The target was a bacterial four helix bundle protein.

Target sequence: MRDKPHTKGVNLPFRFEGLEIWQRAREFSAKIHDMTTKFPRQELYALTDQINRASDAVALLIAEGSGLQTDALFSHRLGLAVGEVFEVVSGSFLAHDRKYITAEQQAEIYEWGDALARKINAFRKTLK

Starting nanobody, numbered sequentially along the chain: QVQLQESGGGSVQAGGSLRLSCVASGSSSTFFLMDWYRQAPGKQRELVAGILDHGRPAYGDFVKGRFTISRDNAKNTVYLQMDSLKPEDTAVYYCAALEVLPGSLLESYWGHGTQVTVSS

Backbone model:
């Protein structure tokens, strides 16, 4: 259990900082943003925006959900987060179809998204 | 500044339908997430449904396909279509919105609620 708030100069971590699913979502978002920097400018407000927004939403929903008062509310946010993971994966197929990424890159996104969604759902099952 | 106003509540008999609306004013930006909550007397507030800015919805388990959430971003409005209503749906229904502000700050807003009463 953490010490009482008399710790000089020490910032106590938010609950979500200790969650593996949040750390994985951060990494997922960073990788997606890096990948989309190579998309043509014509996609800036189309596919690039859609994929980047969805990837960011995963981490944001986990963080916000972890601060809610009940496990049921947290679980609801995690359900939304899984949907956003699926949107990123779906977008990676479109990106591959349009030749913006290689088959290897698309397979990597698929693998990361599948693993992340499974971890979120497994964590979700621990909530009442 | 930001204000949420619910409407569409009222009394219906079991099996009936109601459509709730919530209009947000005081912000020109699209809200990241809009929710409906409900609270019956003596019970904890519970999430009914939520919908992200791009339209992905999620529902509380008790909904079981009876309710549909939707939103109109141009009007800053969220809707809850409630079908096959049961007496246990009787509650005050609250609208809530989550805004992402500059610096990735999250700000939440709540409406004052609208009464839904379902009689047998």
């Amino acid at each position: 259990m953490r010490d009482k708030p008399h710790t000089k100069g020490v910032n106590l971590p938010f609950r979500f900082e200790g969650l593996e699913i949040w750390q994985r979502a951060r990494e997922f978002s960073a990788k997606i943003h890096d990948m989309t920097t190579k998309f043509p400018r014509q996609e800036l407000y189309a596919l690039t925006d859609q994929i980047n927004r969805a990837s960011d939403a995963v981490a944001l929903l986990i963080a916000e959900g972890s601060g809610l008062q009940t496990d049921a509310l947290f679980s609801h946010r995690l359900g939304l987060a899984v949907g956003e993971v699926f949107e990123v994966v779906s977008g990676s197929f479109l990106a591959h179809d349009r030749k913006y990424i290689t088959a290897e890159q698309q397979a990597e996104i698929y693998e990361w998204g599948d693993a992340l969604a499974r971890k979120i759902n497994a964590f979700r099952k621990t909530l009442k | 500044q930001v204000q949420l106003q619910e409407s569409g509540g009222g009394s219906v008999q079991a099996g009936g339908s109601l459509r709730l609306s919530c209009v947000a004013s005081g912000s020109s930006s699209t809200f990241f997430l809009m929710d409906w909550y409900r609270q019956a007397p003596g019970k904890q507030r519970e999430l009914v449904a939520g919908i992200l800015d791009h339209g992905r919805p999620a529902y509380g388990d008790f909904v079981k396909g009876r309710f549909t959430i939707s939103r109109d971003n141009a009007k800053n409005t969220v809707y809850l279509q409630m079908d096959s209503l049961k007496p246990e749906d009787t509650a005050v229904y609250y609208c809530a919105a989550l805004e992402v502000l500059p610096g990735s700050l999250l700000e939440s807003y709540w409406g004052h609620g609208t009464q839904v009463t379902v009689s047998s």

All structures here were modeled, so read every effect on binding as a prediction rather than a measurement.

The first step changed the binder's serine 108 to arginine in CDR3, where the serine had no stable contact with the target. With this replacement included, the binder was predicted to outbind the starting design, and it became the baseline. Arg108 formed a salt bridge with the target's Glu64, which apparently outweighed any repulsion from the target's nearby Arg77.

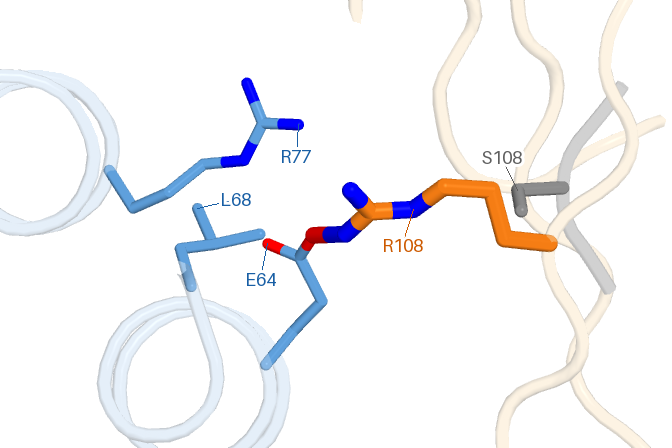
Serine 108 to arginine near Glu64, Leu68 and Arg77, with the old side chain gray, the new one orange and target residues blue. Here and below, any dashes link polar atoms that lie close in one sampled model; a bond that most other predictions lack is treated as absent in the text.

The next step combined phenylalanine 32 to tryptophan in CDR1 with histidine 54 to arginine and proline 57 to tyrosine in CDR2. Phe32 had rested against the target's Ala57, Leu60 and Leu61, His54 had hydrogen bonded to its Glu84, and Pro57 had grazed its Leu80. The computed verdict was improved binding, so all three were kept. Trp32 and Tyr57 made the same contacts as their predecessors. Arg54 formed salt bridges with the target's Glu84 and Glu87 and lay against its Ala54 and like-charged Arg53. That charge pairing was a plausible benefit, though it was not tested alone.

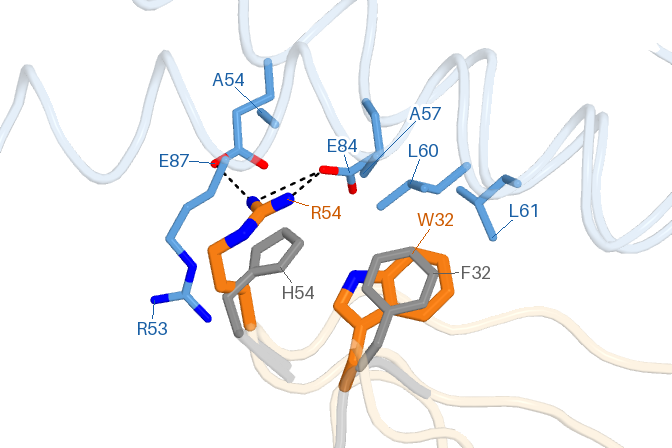
Histidine 54 to arginine and phenylalanine 32 to tryptophan, with the target's Arg53, Ala54, Ala57, Leu60, Leu61, Glu84 and Glu87.

Then came glycine 50 to threonine, at a CDR2 position that had only brushed the target's His76. This variant's predicted binding was stronger than the baseline's, and it was carried forward. Thr50 hydrogen bonded to the target's His76 and Arg77 and nestled against His76 and Leu80. The binder's Ala58 lost its hold on His76, including a backbone hydrogen bond, but filling the space with a small polar side chain seemed to more than compensate.

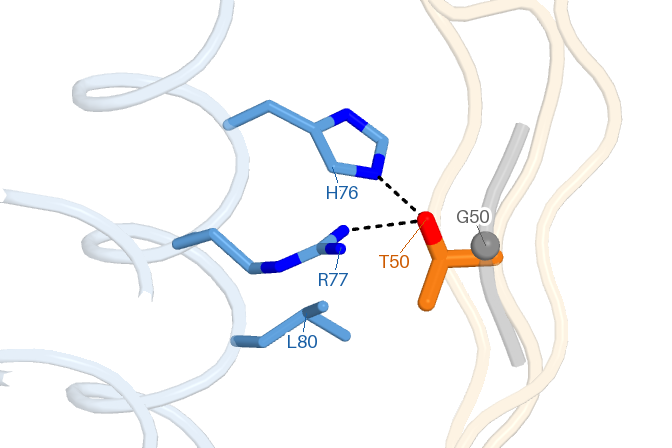
Glycine 50 to threonine, beside the target's His76, Arg77 and Leu80.

Arginine 56 to asparagine and tyrosine 59 to phenylalanine in CDR2 were tried with leucine 106 to asparagine in CDR3. Arg56 had lain along the target's Leu80, Gly83 and Glu84, hydrogen bonding to the Gly83 backbone and forming salt bridges with Glu84 and Glu87. Tyr59 had skimmed the target's His76, and Leu106 had leaned on its Glu64. With these replacements, the binder was expected to bind less tightly, so the baseline stayed. Asn56 offered only neutral hydrogen bonds to Glu84 and Glu87, Asn106 made no lasting contact, and Phe59 still skimmed His76. Lost charge pairing and lost packing could both have contributed.

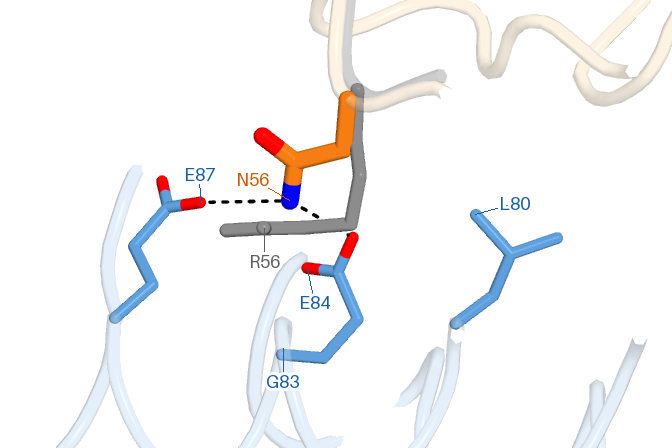
Arginine 56 to asparagine, with the target's Leu80, Gly83, Glu84 and Glu87.

Another step joined leucine 33 to serine, arginine 54 to lysine and arginine 56 to glutamate. Leu33, in CDR1, had sat against the target's Arg77, while the arginines had paired with its Glu84 and Glu87. In terms of predicted binding, this was a large setback, and it was dropped. No reliable bound arrangement emerged. Placing a negative charge beside the target's glutamates was a likely problem, but the other replacements may have shared the blame.

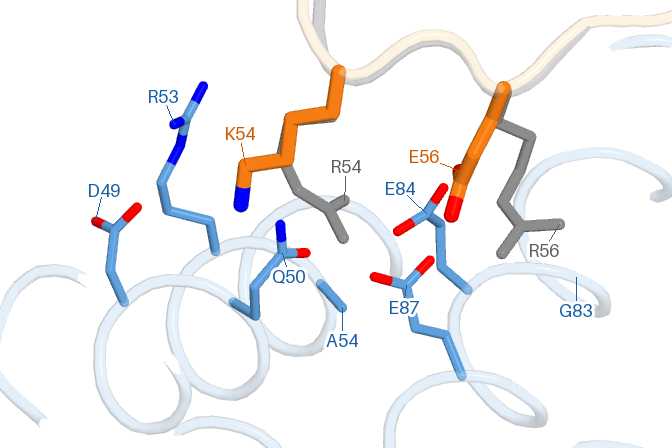
Arginine 56 to glutamate and arginine 54 to lysine, overlaid on the baseline pose near the target's Arg53, Gly83, Glu84 and Glu87.

Leucine 106 to lysine was tried alone, replacing a side chain that had lain against the target's Glu64. As long as it carried this lysine, the binder was predicted to underperform the baseline, so leucine stayed. Despite its complementary charge, Lys106 formed no persistent contact. Nonpolar packing against the glutamate's side chain apparently mattered more here than a possible salt bridge.

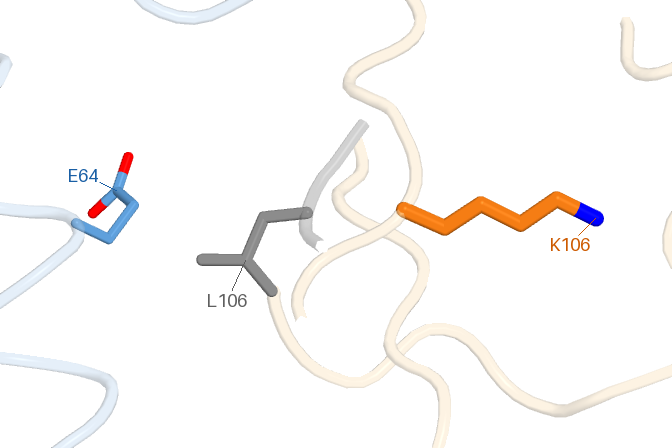
Leucine 106 to lysine, next to the target's Glu64.

The following step made leucine 52 to tryptophan and alanine 58 to valine in CDR2, plus leucine 106 to arginine. The old residues had touched the target's Leu61, Leu80 and Glu64, respectively. The modeled verdict was much worse binding, and none was retained. The variant could not be placed confidently on the target. Larger side chains at 52 and 58 might have crowded the helical surface, and Arg106 might have shared lysine's drawback.

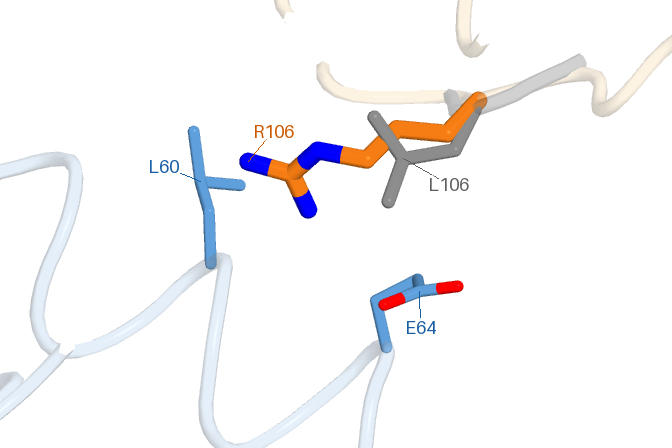
Leucine 106 to arginine, overlaid on the baseline pose beside the target's Leu60 and Glu64.

Within CDR2, leucine 52 to isoleucine, aspartate 53 to asparagine and tyrosine 57 to glycine came together. Leu52 had contacted the target's Leu61, Asp53 had formed a salt bridge with its Arg53, and Tyr57 had grazed its Leu80. This variant's computed binding was far weaker than the baseline's, and it was set aside. Ile52 left Leu61 and only brushed Glu84, Asn53 hardly reached Arg53, and Gly57 still grazed Leu80. The binder's Arg54 also stopped resting against Arg53. Losing hydrophobic contact and a charge pair together probably loosened the loop's grip.

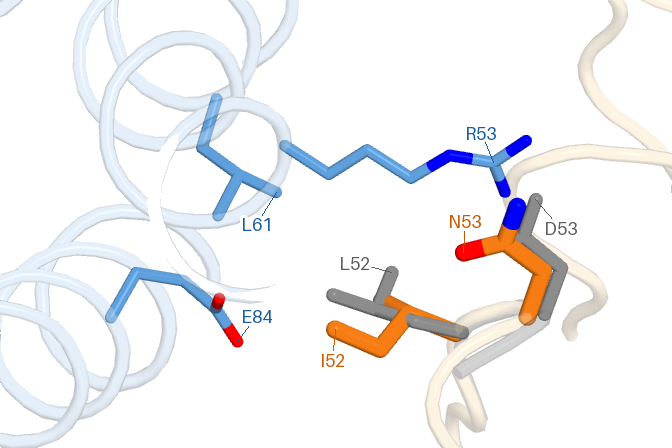
Leucine 52 to isoleucine and aspartate 53 to asparagine, with the target's Arg53, Leu61 and Glu84.

Next were aspartate 35 to tryptophan, arginine 54 to histidine and arginine 56 to histidine. Asp35, in CDR1, had made a salt bridge with the target's Arg77, and the arginines had done likewise with its Glu84 and Glu87. With this set, the binder was expected to bind far less tightly, leaving the baseline unchanged. The modeled complex was too uncertain to interpret. Histidine is shorter than arginine and mostly neutral, so charge pairing could have failed at all three positions.

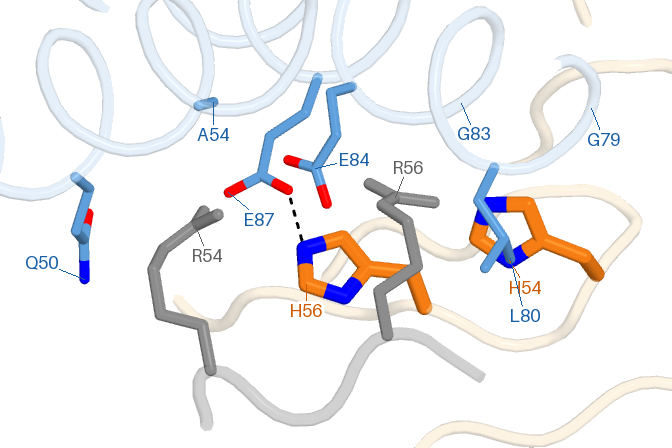
Arginines 54 and 56 to histidine, with target residues including Ala54, Leu80, Gly83, Glu84 and Glu87.

Arginine 56 to threonine then replaced only the side chain that had stretched across the target's Leu80 and Gly83 to Glu84 and Glu87. For predicted binding, it was a move backward from the baseline, and arginine was retained. Thr56 managed just a hydrogen bond to Glu84. As the asparagine variant had hinted, a short neutral side chain seemed unable to stand in for arginine's reach and charge.

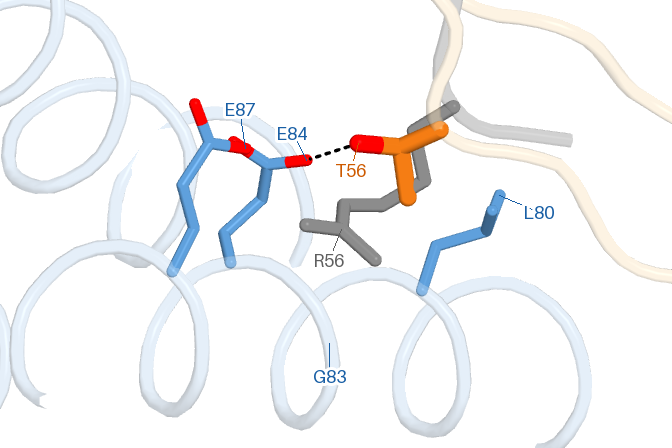
Arginine 56 to threonine, with the target's Leu80, Gly83, Glu84 and Glu87.

Aspartate 35 to tryptophan was also tried by itself, at the position that had paired with the target's Arg77. With tryptophan included, the binder was predicted to fall far short of the baseline, and it was rejected. Trp35 made only glancing contact with Arg77, and the binder shifted on the target. Lost charge, added bulk or both could have been responsible.

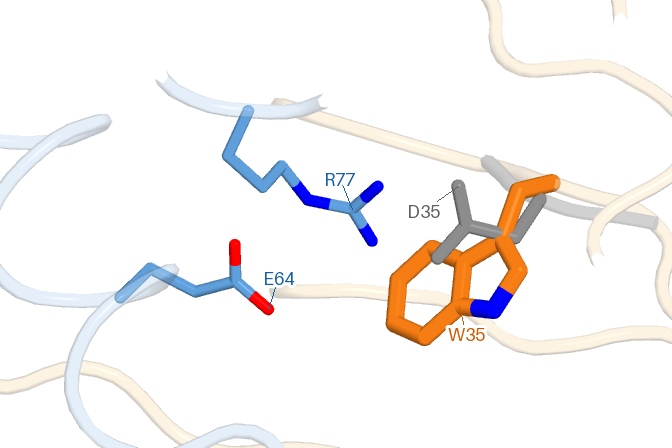
Aspartate 35 to tryptophan, near the target's Glu64 and Arg77.

Aspartate 35 to glutamine put a neutral polar residue in place of that same partner of Arg77. The predicted verdict was greatly worsened binding, so aspartate stayed. No trustworthy pose was found. Glutamine is much smaller than tryptophan and can hydrogen bond, which pointed to the missing negative charge as the shared problem.

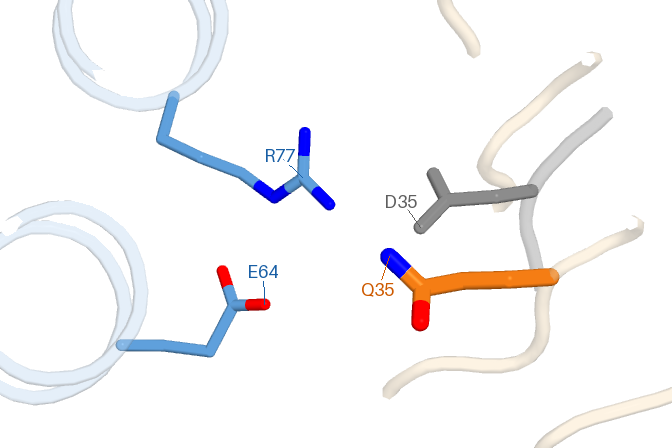
Aspartate 35 to glutamine, near the target's Glu64 and Arg77.

The next step combined tryptophan 32 to phenylalanine, tyrosine 57 to alanine and leucine 106 to methionine. Trp32 had covered the target's Ala57, Leu60 and Leu61, Tyr57 had brushed its Leu80, and Leu106 had rested on its Glu64. This variant's modeled binding was stronger than the baseline's, and it took over. Each new residue kept its predecessor's contacts, while the binder's Leu52 gained packing against Leu80. The fit may have become snugger, but the contacts did not show which replacement helped.

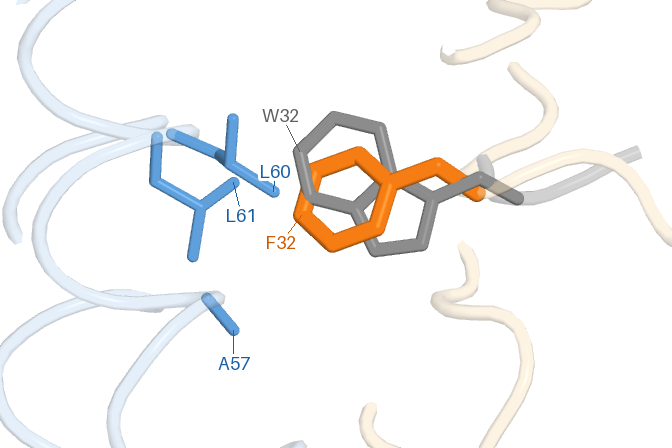
Tryptophan 32 to phenylalanine, with the target's Ala57, Leu60 and Leu61.

Leucine 52 to tyrosine and arginine 54 to glutamine were combined with leucine 98 to isoleucine in CDR3. Leu52 had lain against the target's Leu61, Leu80 and Glu84, Arg54 had paired with its Glu84 and Glu87, and Leu98 had touched its Glu64. With these replacements, the binder was expected to bind much less tightly, and they were discarded. Its placement was uncertain, so a poor fit at 52 and lost charge at 54 remained only suspects.

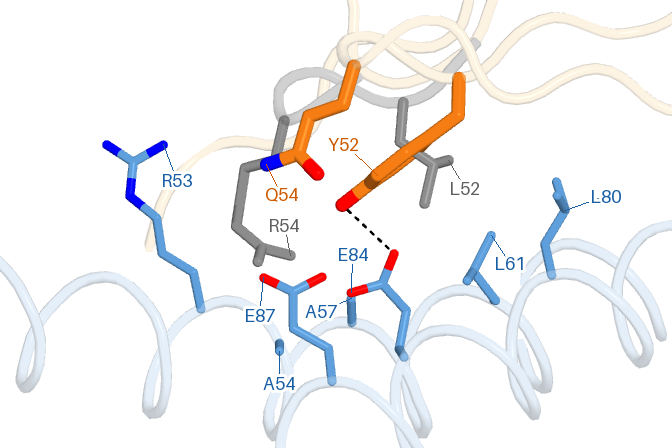
Arginine 54 to glutamine and leucine 52 to tyrosine, with target residues including Arg53, Leu61, Leu80, Glu84 and Glu87.

Phenylalanine 32 to glycine came with arginine 54 to proline and tyrosine 59 to histidine. Phe32 had covered the target's hydrophobic patch around Leu60, Arg54 had engaged its Glu84 and Glu87, and Tyr59 had skimmed its His76. In terms of computed binding, this was a major loss, and the baseline stood. No dependable complex was obtained. Glycine would have left the patch bare, while proline removed a charge and might have distorted CDR2.

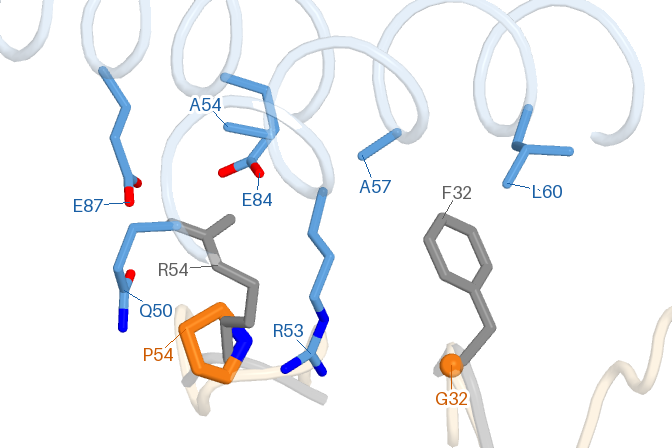
Arginine 54 to proline and phenylalanine 32 to glycine, overlaid on the baseline pose near the target's Arg53, Ala57, Leu60, Glu84 and Glu87.

The best design overall differed from the start by Thr50, Arg54, Ala57, Met106 and Arg108. It had a confidently modeled interface and was predicted to bind far better than the starting nanobody.

Final sequence: QVQLQESGGGSVQAGGSLRLSCVASGSSSTFFLMDWYRQAPGKQRELVATILDRGRAAYGDFVKGRFTISRDNAKNTVYLQMDSLKPEDTAVYYCAALEVLPGSLMERYWGHGTQVTVSS

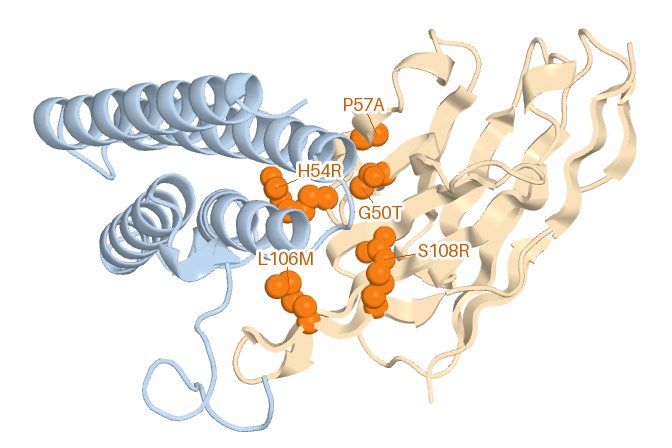
The final complex, with the target pale blue, the binder pale orange and side chains that differ from the start as orange spheres.

For this target, the predictions favored matched charges around a hydrophobic center. Single replacements supported the binder's Asp35 against the target's Arg77, Arg56 against Glu84 and Glu87, Arg108 against Glu64, and a small polar Thr50 against His76 and Arg77. Arg54 facing the same glutamates as Arg56, and Asp53 facing the target's Arg53, also looked favorable, though only from combined changes.

For packing, the models favored an aromatic residue at binder position 32 over the target's Ala57, Leu60 and Leu61, leucine at 52 against Leu61 and Leu80, and leucine or methionine at 106 against Glu64. The binder's Leu33, Leu47, Ala58 and Leu98 completed that surface, while position 57 tolerated varied side chains. The predictions argued most clearly against neutralizing Asp35, putting a short neutral residue at 56 or placing lysine at 106, and more tentatively against reshaping Leu52, removing the ring at 32 or facing Glu84 and Glu87 with an acidic side chain.